# A nanobody against a clostridial DUF488 protein

The target is a DUF488 domain-containing protein from Clostridia.

Target sequence: MLKVYTAPMNYNGDKKTLDVTVKSGEETFAPTWAMVMKTKKGEMSWAEYKKKYYEKMRESYRQNRERWQDLLEQEEIVLLCYCSSPESCHRRLLADMLVEAGAEYRGELAGGSEGNSNSRSNM

Starting nanobody, numbered sequentially along the chain: EVKLVESGGGLVQPGGSLRLSCAASGSISRLLRMGWYRQTPGKQRDLVADILGDAFMAYGDSVKGRFTISRDNTKNTVYLQMNSLKPEDTAVYYCYGLSSDSKHYWGQGTQVTVSS

Co-folded model of the target and the binder:
């Protein structure tokens, strides 16, 4: 059973990580650039962001089933994004989707001391 | 351990329908993914459809729009509704399951024959 954690990008612990941002992470699990740009412009609500992220994740499963299987077969993973908190972040949305598929959410891990003011969230 | 048991195969005319079922029994890791593969003699097993959790579905190109996969997670049961059947759908259909402890399970297969 996959154990899923979430953390901000400045996480400095020893658990295996998965970067799920558009800029530096795996495209399979990332939002789109359009979603990031609209969020930065204030043109997308959180409700609309959630809907589009779930739609993208359903499509990414259709396109890359093997990568989703490889993820679910791991012992544990820490999902990384730039937000300081998971509560309006796709890293928590992805964690919830993985739980629906049979994983266990183990909570948010603390990041390091730097970078918490860096506001490139939802990337 | 987990045992997958298929049912619902048989002989059907072109244009007809069948519904396959596969029930998982035994001691219990929850099945993360369940699905159906099919095989004709001399060929590798091909994906027909699978479902991850209860919301993520994928289909082989030759069955899109004609076949529908669904599951009942409370019973670890997966279904395949097969409509508009063609002679090319004739194969042995295997149930597949992936457990939460990363074990892969296959059923023994059920024959589907589409012929006049």
């Amino acid at each position: 059973m996959l154990k899923v954690y979430t953390a901000p990008m400045n996480y400095n612990g020893d658990k295996k990580t998965l970067d799920v941002t558009v800029k530096s992470g795996e495209e399979t699990f990332a939002p789109t650039w359009a979603m990031v740009m609209k969020t930065k412009k204030g043109e997308m609500s959180w409700a609309e962001y959630k809907k589009k992220y779930y739609e993208k994740m359903r499509e990414s499963y259709r396109q890359n089933r093997e990568r989703w299987q490889d993820l679910l077969e791991q012992e544990e993973i820490v999902l990384l994004c730039y937000c300081s908190s998971p509560e309006s972040c796709h890293r928590r949305l992805l964690a919830d989707m993985l739980v629906e598929a049979g994983a266990e959410y183990r909570g948010e891990l603390a990041g390091g001391s730097e970078g918490n003011s860096n506001s490139r969230s939802n990337m | 351990e987990v045992k997958l048991v298929e049912s619902g195969g048989g002989l059907v005319q072109p244009g007809g329908s069948l519904r396959l079922s596969c029930a998982a029994s035994g001691s219990i890791s929850r099945l993360l993914r369940m699905g159906w593969y099919r095989q004709t003699p001399g060929k590798q097993r091909d994906l027909v459809a699978d479902i991850l959790g209860d919301a993520f579905m994928a289909y082989g190109d030759s069955v899109k729009g004609r076949f529908t996969i669904s599951r009942d997670n409370t019973k670890n049961t997966v279904y395949l509704q097969m409509n508009s059947l063609k002679p090319e759908d004739t194969a042995v259909y295997y149930c597949y399951g992936l457990s939460s402890d990363s074990k892969h399970y296959w059923g023994q297969g059920t024959q589907v024959t589409v012929s006049s």

Every structure and binding effect described here is a computational prediction, not a measurement.

## CDR2 against the target's helices

A55I, in the binder's CDR2, probably improves binding. Alanine only grazes target R58 and E100, whereas isoleucine packs against target M97 and E100, so the gain may come from burying more nonpolar surface. Elsewhere, binder R33 gains a salt bridge to target E66 and a few other contacts lapse. The edit is carried forward.

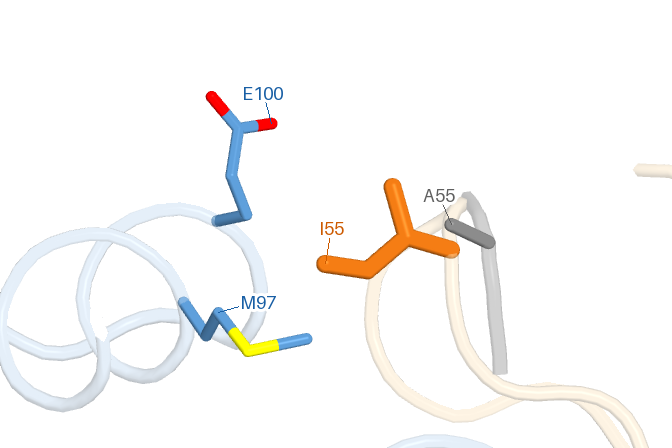
A55I beside target M97 and E100, with the old side chain gray, the new one orange and target residues blue. Here and below, any dashes link polar atoms that lie close in one sampled model; only those that persist from model to model count as bonds in the text.

For D54S, the predicted effect on binding is neutral. Binder D54 lies near the like charge of target E100, and serine replaces that pairing with hydrogen bonds. The chemistry looks more comfortable but brings no clear benefit, and D54 stays.

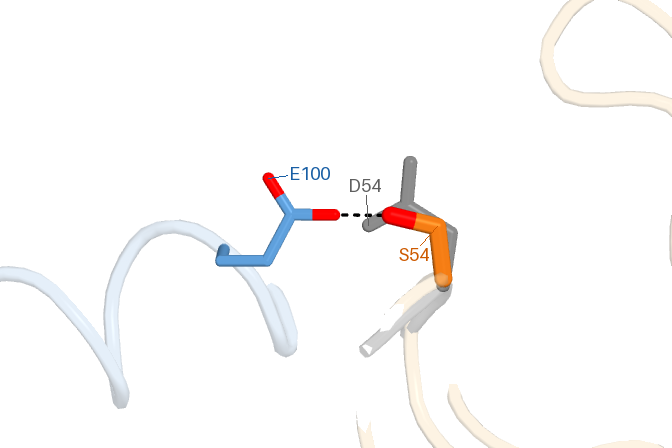
D54S beside target E100.

The binder bearing A58D is predicted to underperform the best design so far. Alanine rests against target Y61, R62 and R65. Aspartate keeps the first two contacts and forms a salt bridge with R65, while binder R33 loses its bridge to target E66. Since binder D50 already pairs with R65, a second carboxylate may not repay the cost of shedding its water.

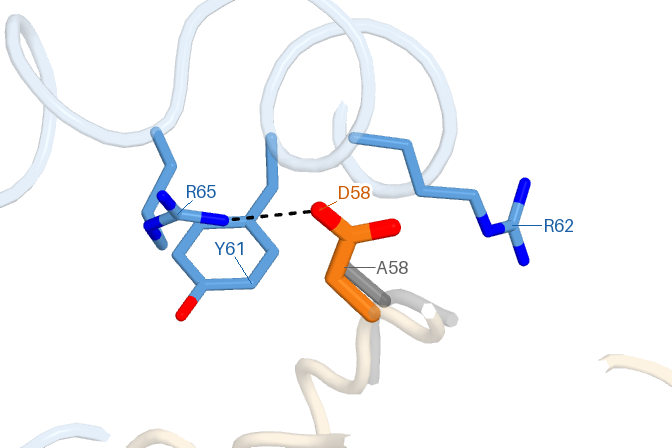
A58D with target Y61, R62 and R65.

D50Q probably impairs binding severely. Binder D50 makes a hydrogen bond to target Y61 as well as its salt bridge to R65. Glutamine is longer and uncharged, and the variant yields no reliable model of the complex, which suggests that this site depends on a short acidic side chain.

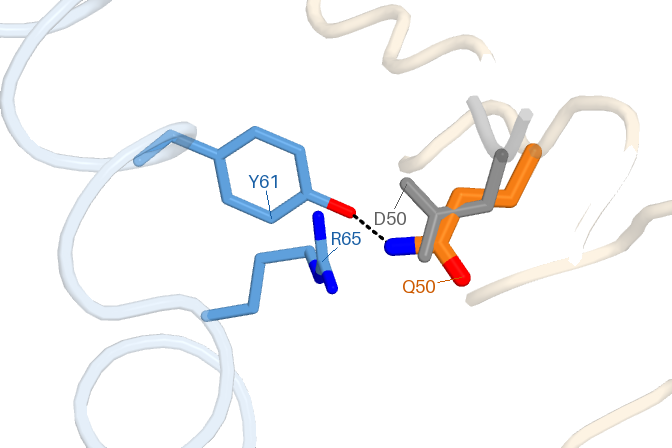
D50Q with target Y61 and R65.

For F56K, the predicted effect is strongly unfavorable. The binder's phenyl ring nestles among target M57, R58, Y61, W68 and M97. With lysine, the binder cannot be placed with any certainty. A likely reason is that a flexible, charged chain is a poor substitute for a ring in largely nonpolar surroundings.

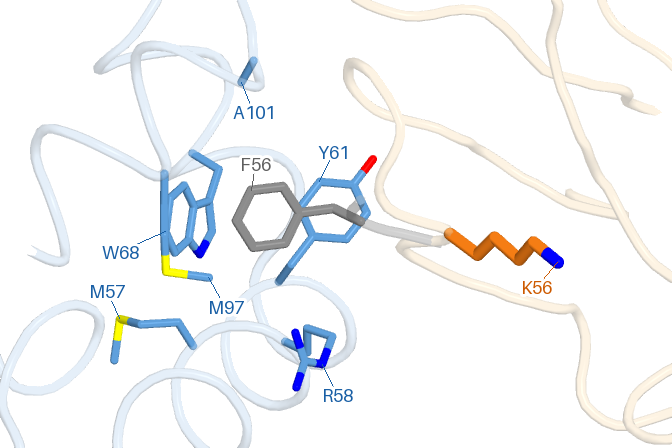
F56K, laid onto the earlier design's pose, among target M57, R58, Y61, W68, M97 and A101.

## CDR1 near target R65

The binder bearing R33L is predicted to outperform the best design so far. Arginine forms a salt bridge with target E66 but also sits near the positive charge of target R65. Leucine gives up both and only brushes target Y61 and L72. Around it, binder L32 gains packing on target L72 and G102, and binder L52 on target W68. Removing the charge may let the nonpolar surfaces settle together. R33L joins A55I in the design.

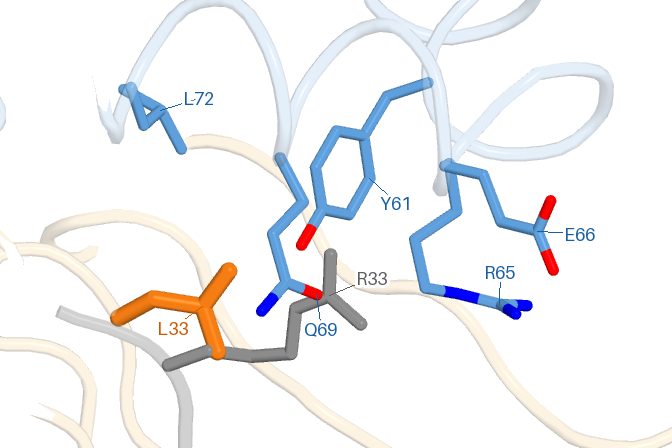
R33L with target Y61, R65, E66, Q69 and L72.

## CDR3, CDR2 and the target's N-terminus

Together, M57I, L98I, D101E and S102G probably weaken binding greatly. Binder positions 57 and 101 make little contact before or after. The clearer changes are in CDR3, where isoleucine loses L98's packing on target L72 and E73, and glycine loses S102's hydrogen bond to the backbone of target E73. Both are plausible costs, but no single edit can be blamed.

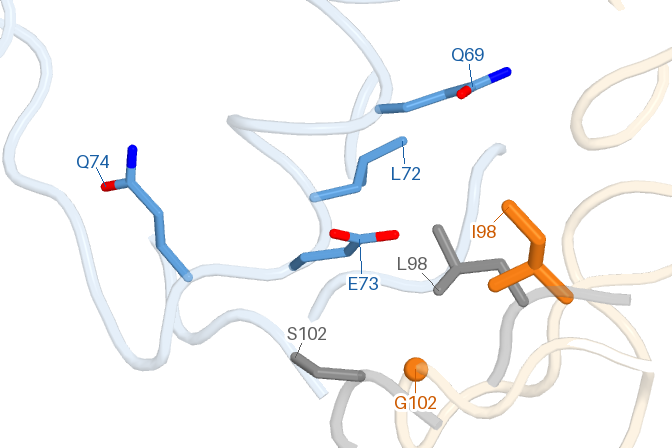
L98I and S102G with target Q69, L72, E73 and Q74.

For S102L alone, the prediction is also strongly unfavorable. Leucine still packs on target E73 but has no hydroxyl to bond with its backbone. Binder L32, L52 and L98 each lose a packing contact too, so the larger side chain may disturb the fit well beyond that one bond.

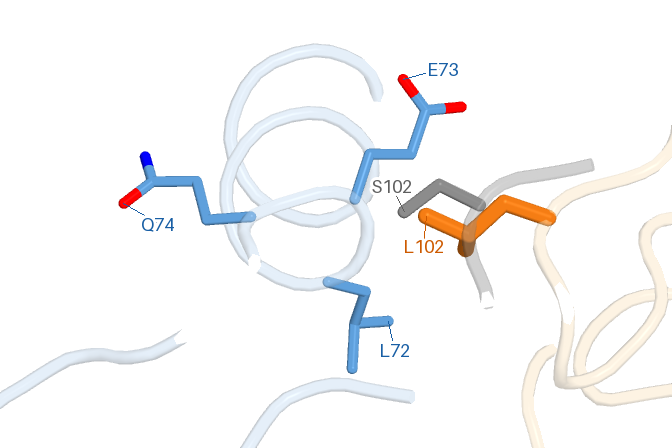
S102L with target L72, E73 and Q74.

The binder bearing D54S, now combined with R33L, is expected to bind less well than the best design so far. Serine again hydrogen-bonds to target E100, but binder L32, L52 and Y96 lose their contacts with target L72, W68 and Q69, respectively. An edit that is neutral in one background can be costly in another.

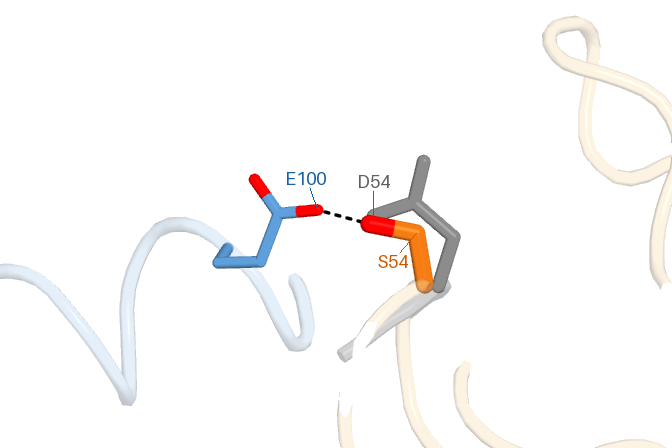
D54S in the R33L background, beside target E100.

The combination of G53E, Y96K, S100Q and S102N probably impairs binding severely. Beforehand, binder G53 lies close to target A101, Y96 hydrogen-bonds to target Q69, S100 to the backbone of target M1 and L2, and S102 to that of target E73. The variant gives no dependable model, so its new contacts are unknown and the four effects cannot be separated.

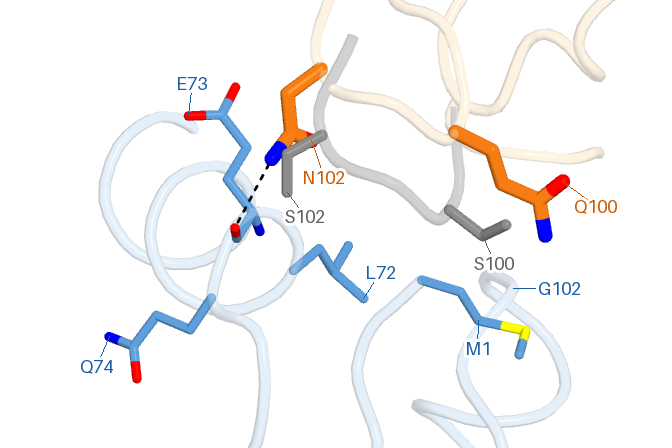
S102N and S100Q with target M1, L72, E73, Q74 and G102.

For S100I, the computed verdict is strongly unfavorable. Isoleucine keeps the packing on target M1, but the backbone hydrogen bonds to M1 and L2 disappear, as do the bonds made by binder Y96 and S102. Because the bonds at position 100 use the main chain, the side chain probably acts indirectly, by shifting how the loop sits.

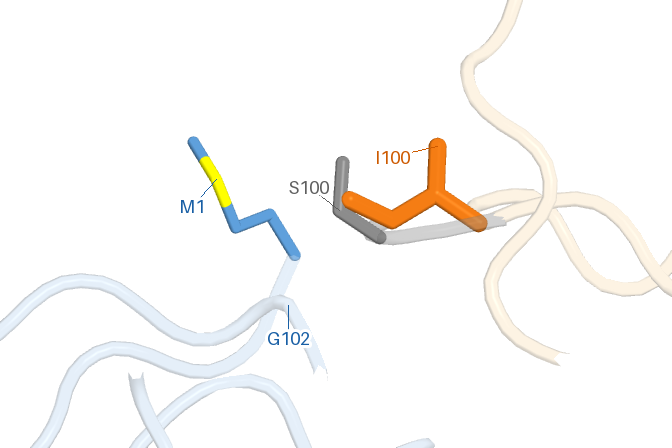
S100I with target M1 and G102.

## CDR2 around target Y61

The binder bearing M57T is predicted to perform like the best design so far. Methionine and threonine both make only glancing contact with target Y61 and R62, which may explain why size and polarity matter little in this exchange. The binder keeps M57.

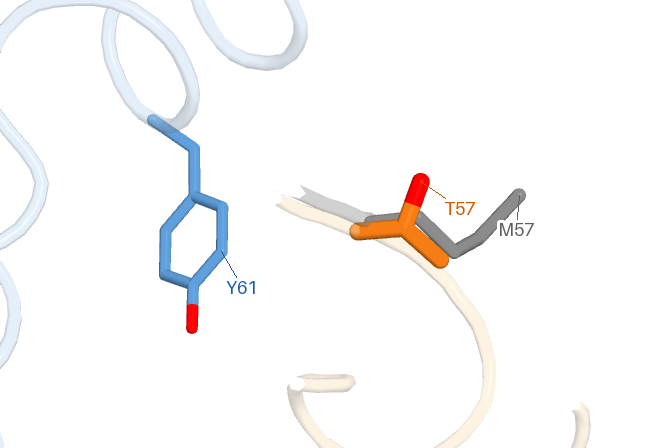
M57T beside target Y61.

D50W probably weakens binding greatly. Tryptophan cannot reproduce aspartate's salt bridge to target R65, and it brings a bulky ring to the site of the hydrogen bond with target Y61. As with glutamine, no credible complex emerges. Two very different replacements faring alike point to the loss of the carboxylate as the cause.

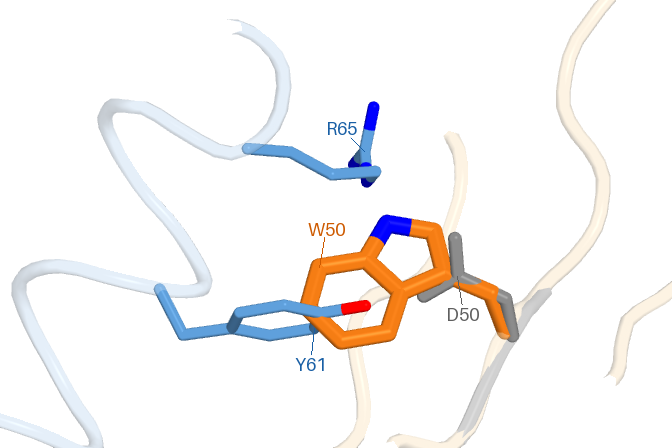
D50W, laid onto the earlier design's pose, with target Y61 and R65.

## CDR1 and CDR3 around target G102

For L32S, the predicted effect is strongly unfavorable. The binder's leucine spans target L72 and G102, while serine only skims target A101 and G102. Contacts made by binder L52, Y96 and S100 are lost as well. Position 32 seems to need enough bulk to fill the space between the target's helix and loop.

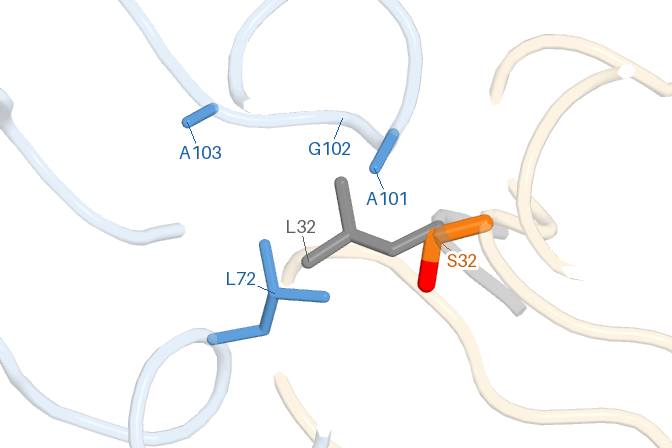
L32S with target L72, A101, G102 and A103.

The binder bearing L31F, L32Y, Y96W and S100V is predicted to outperform the best design so far. Binder Y32 packs on target L72, A101, G102 and A103 and hydrogen-bonds to the backbone of target L2. F31, like the leucine before it, hardly meets target A101, and W96 trades a hydrogen bond to target Q69 for packing. V100 packs on target G102 and, unlike isoleucine in the earlier background, retains the backbone bond to target M1.

Binder L33 also now packs on target Y61, Q69 and L72, while S102 loses its bond to target E73, so that bond appears dispensable here. The tyrosine makes the broadest new contacts, but the credit belongs to the set, and all four edits are carried forward.

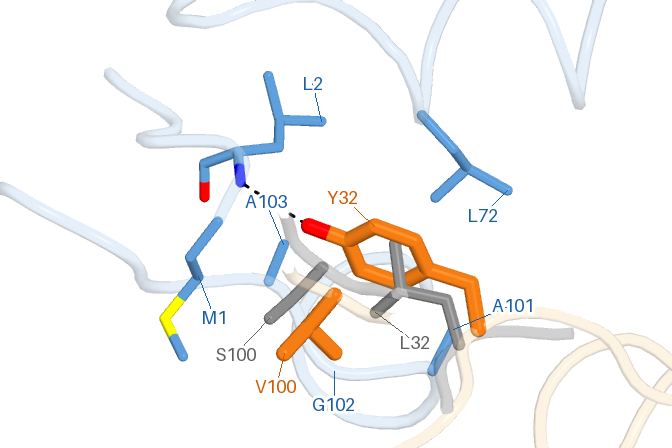
L32Y and S100V with target M1, L2, L72, A101, G102 and A103.

Together, R30T, Y32H, L98V and S102T probably impair binding. Binder H32 retains only the packing on target L72, losing the tyrosine's bond to target L2 and its cover of A101 to A103. T30 has no lasting contact where arginine had little, and V98 and T102 both pack on target E73. The smaller ring at 32 is a reasonable suspect, though it is not tested alone.

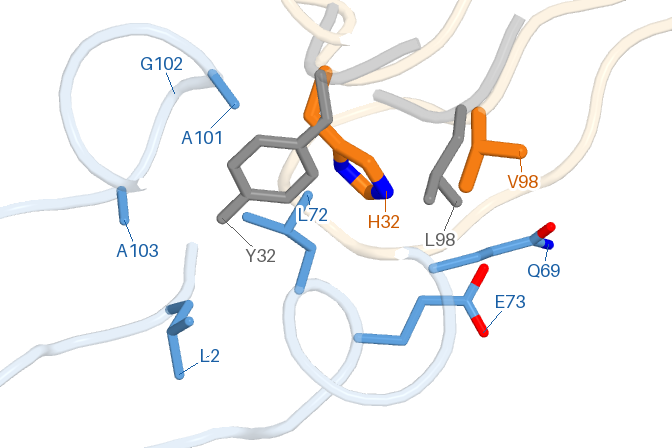
Y32H and L98V with target L2, Q69, L72, E73, A101, G102 and A103.

For R30Y, the predicted effect is neutral. Arginine lightly touches target V99, E100 and G102. Tyrosine packs on target A101 and G102, but binder Y32 loses its own contact with A101, so the two rings may simply be sharing one surface. R30 stays.

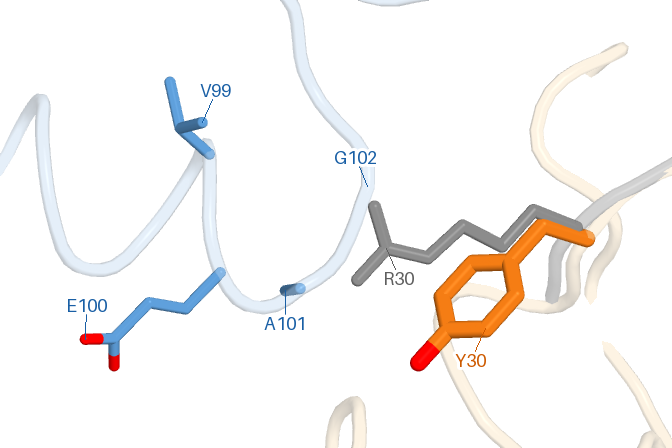
R30Y with target V99, E100, A101 and G102.

## The interface as a whole

The best design overall carries L31F, L32Y, R33L, A55I, Y96W and S100V. It is predicted to bind far better than the starting nanobody, and its interface is modelled with confidence.

Final sequence: EVKLVESGGGLVQPGGSLRLSCAASGSISRFYLMGWYRQTPGKQRDLVADILGDIFMAYGDSVKGRFTISRDNTKNTVYLQMNSLKPEDTAVYYCWGLSVDSKHYWGQGTQVTVSS

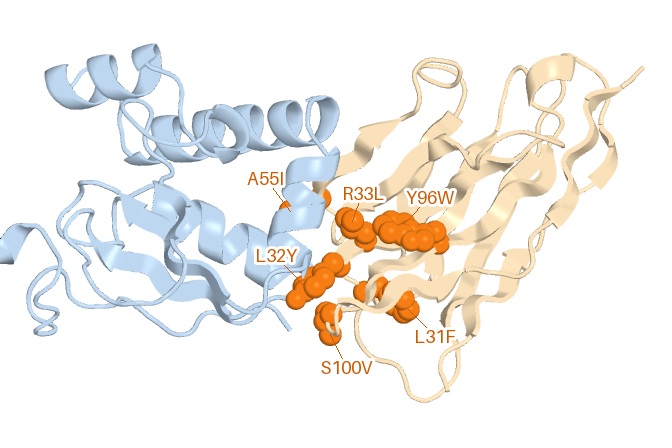
The final complex, with the target pale blue, the binder pale orange and the side chains that differ from the start as orange spheres.

The predictions favor two anchors in the binder's CDR2: aspartate at 50, paired with target Y61 and R65, and an aromatic ring at 56, among target Y61, W68 and M97. Around them, they favor nonpolar side chains at 33 and 55 and a small neutral one at 58. Position 32 wants bulk, and in the best design a tyrosine there covers target L72 and A101 to A103 while bonding to L2. In CDR3, the favored arrangement keeps the backbone at 100 bonded to target M1, with W96 against target Q69 and L98 against target E73.

The predictions argue against removing the acid at 50, placing a positive charge at 33 or 56, adding an acid at 58, shrinking 32, or introducing isoleucine at 100 or leucine at 102 as single edits. Positions 30 and 57 look more tolerant. A new hydrogen bond or salt bridge, as at 54 or 58, is no guarantee of better predicted binding to this target.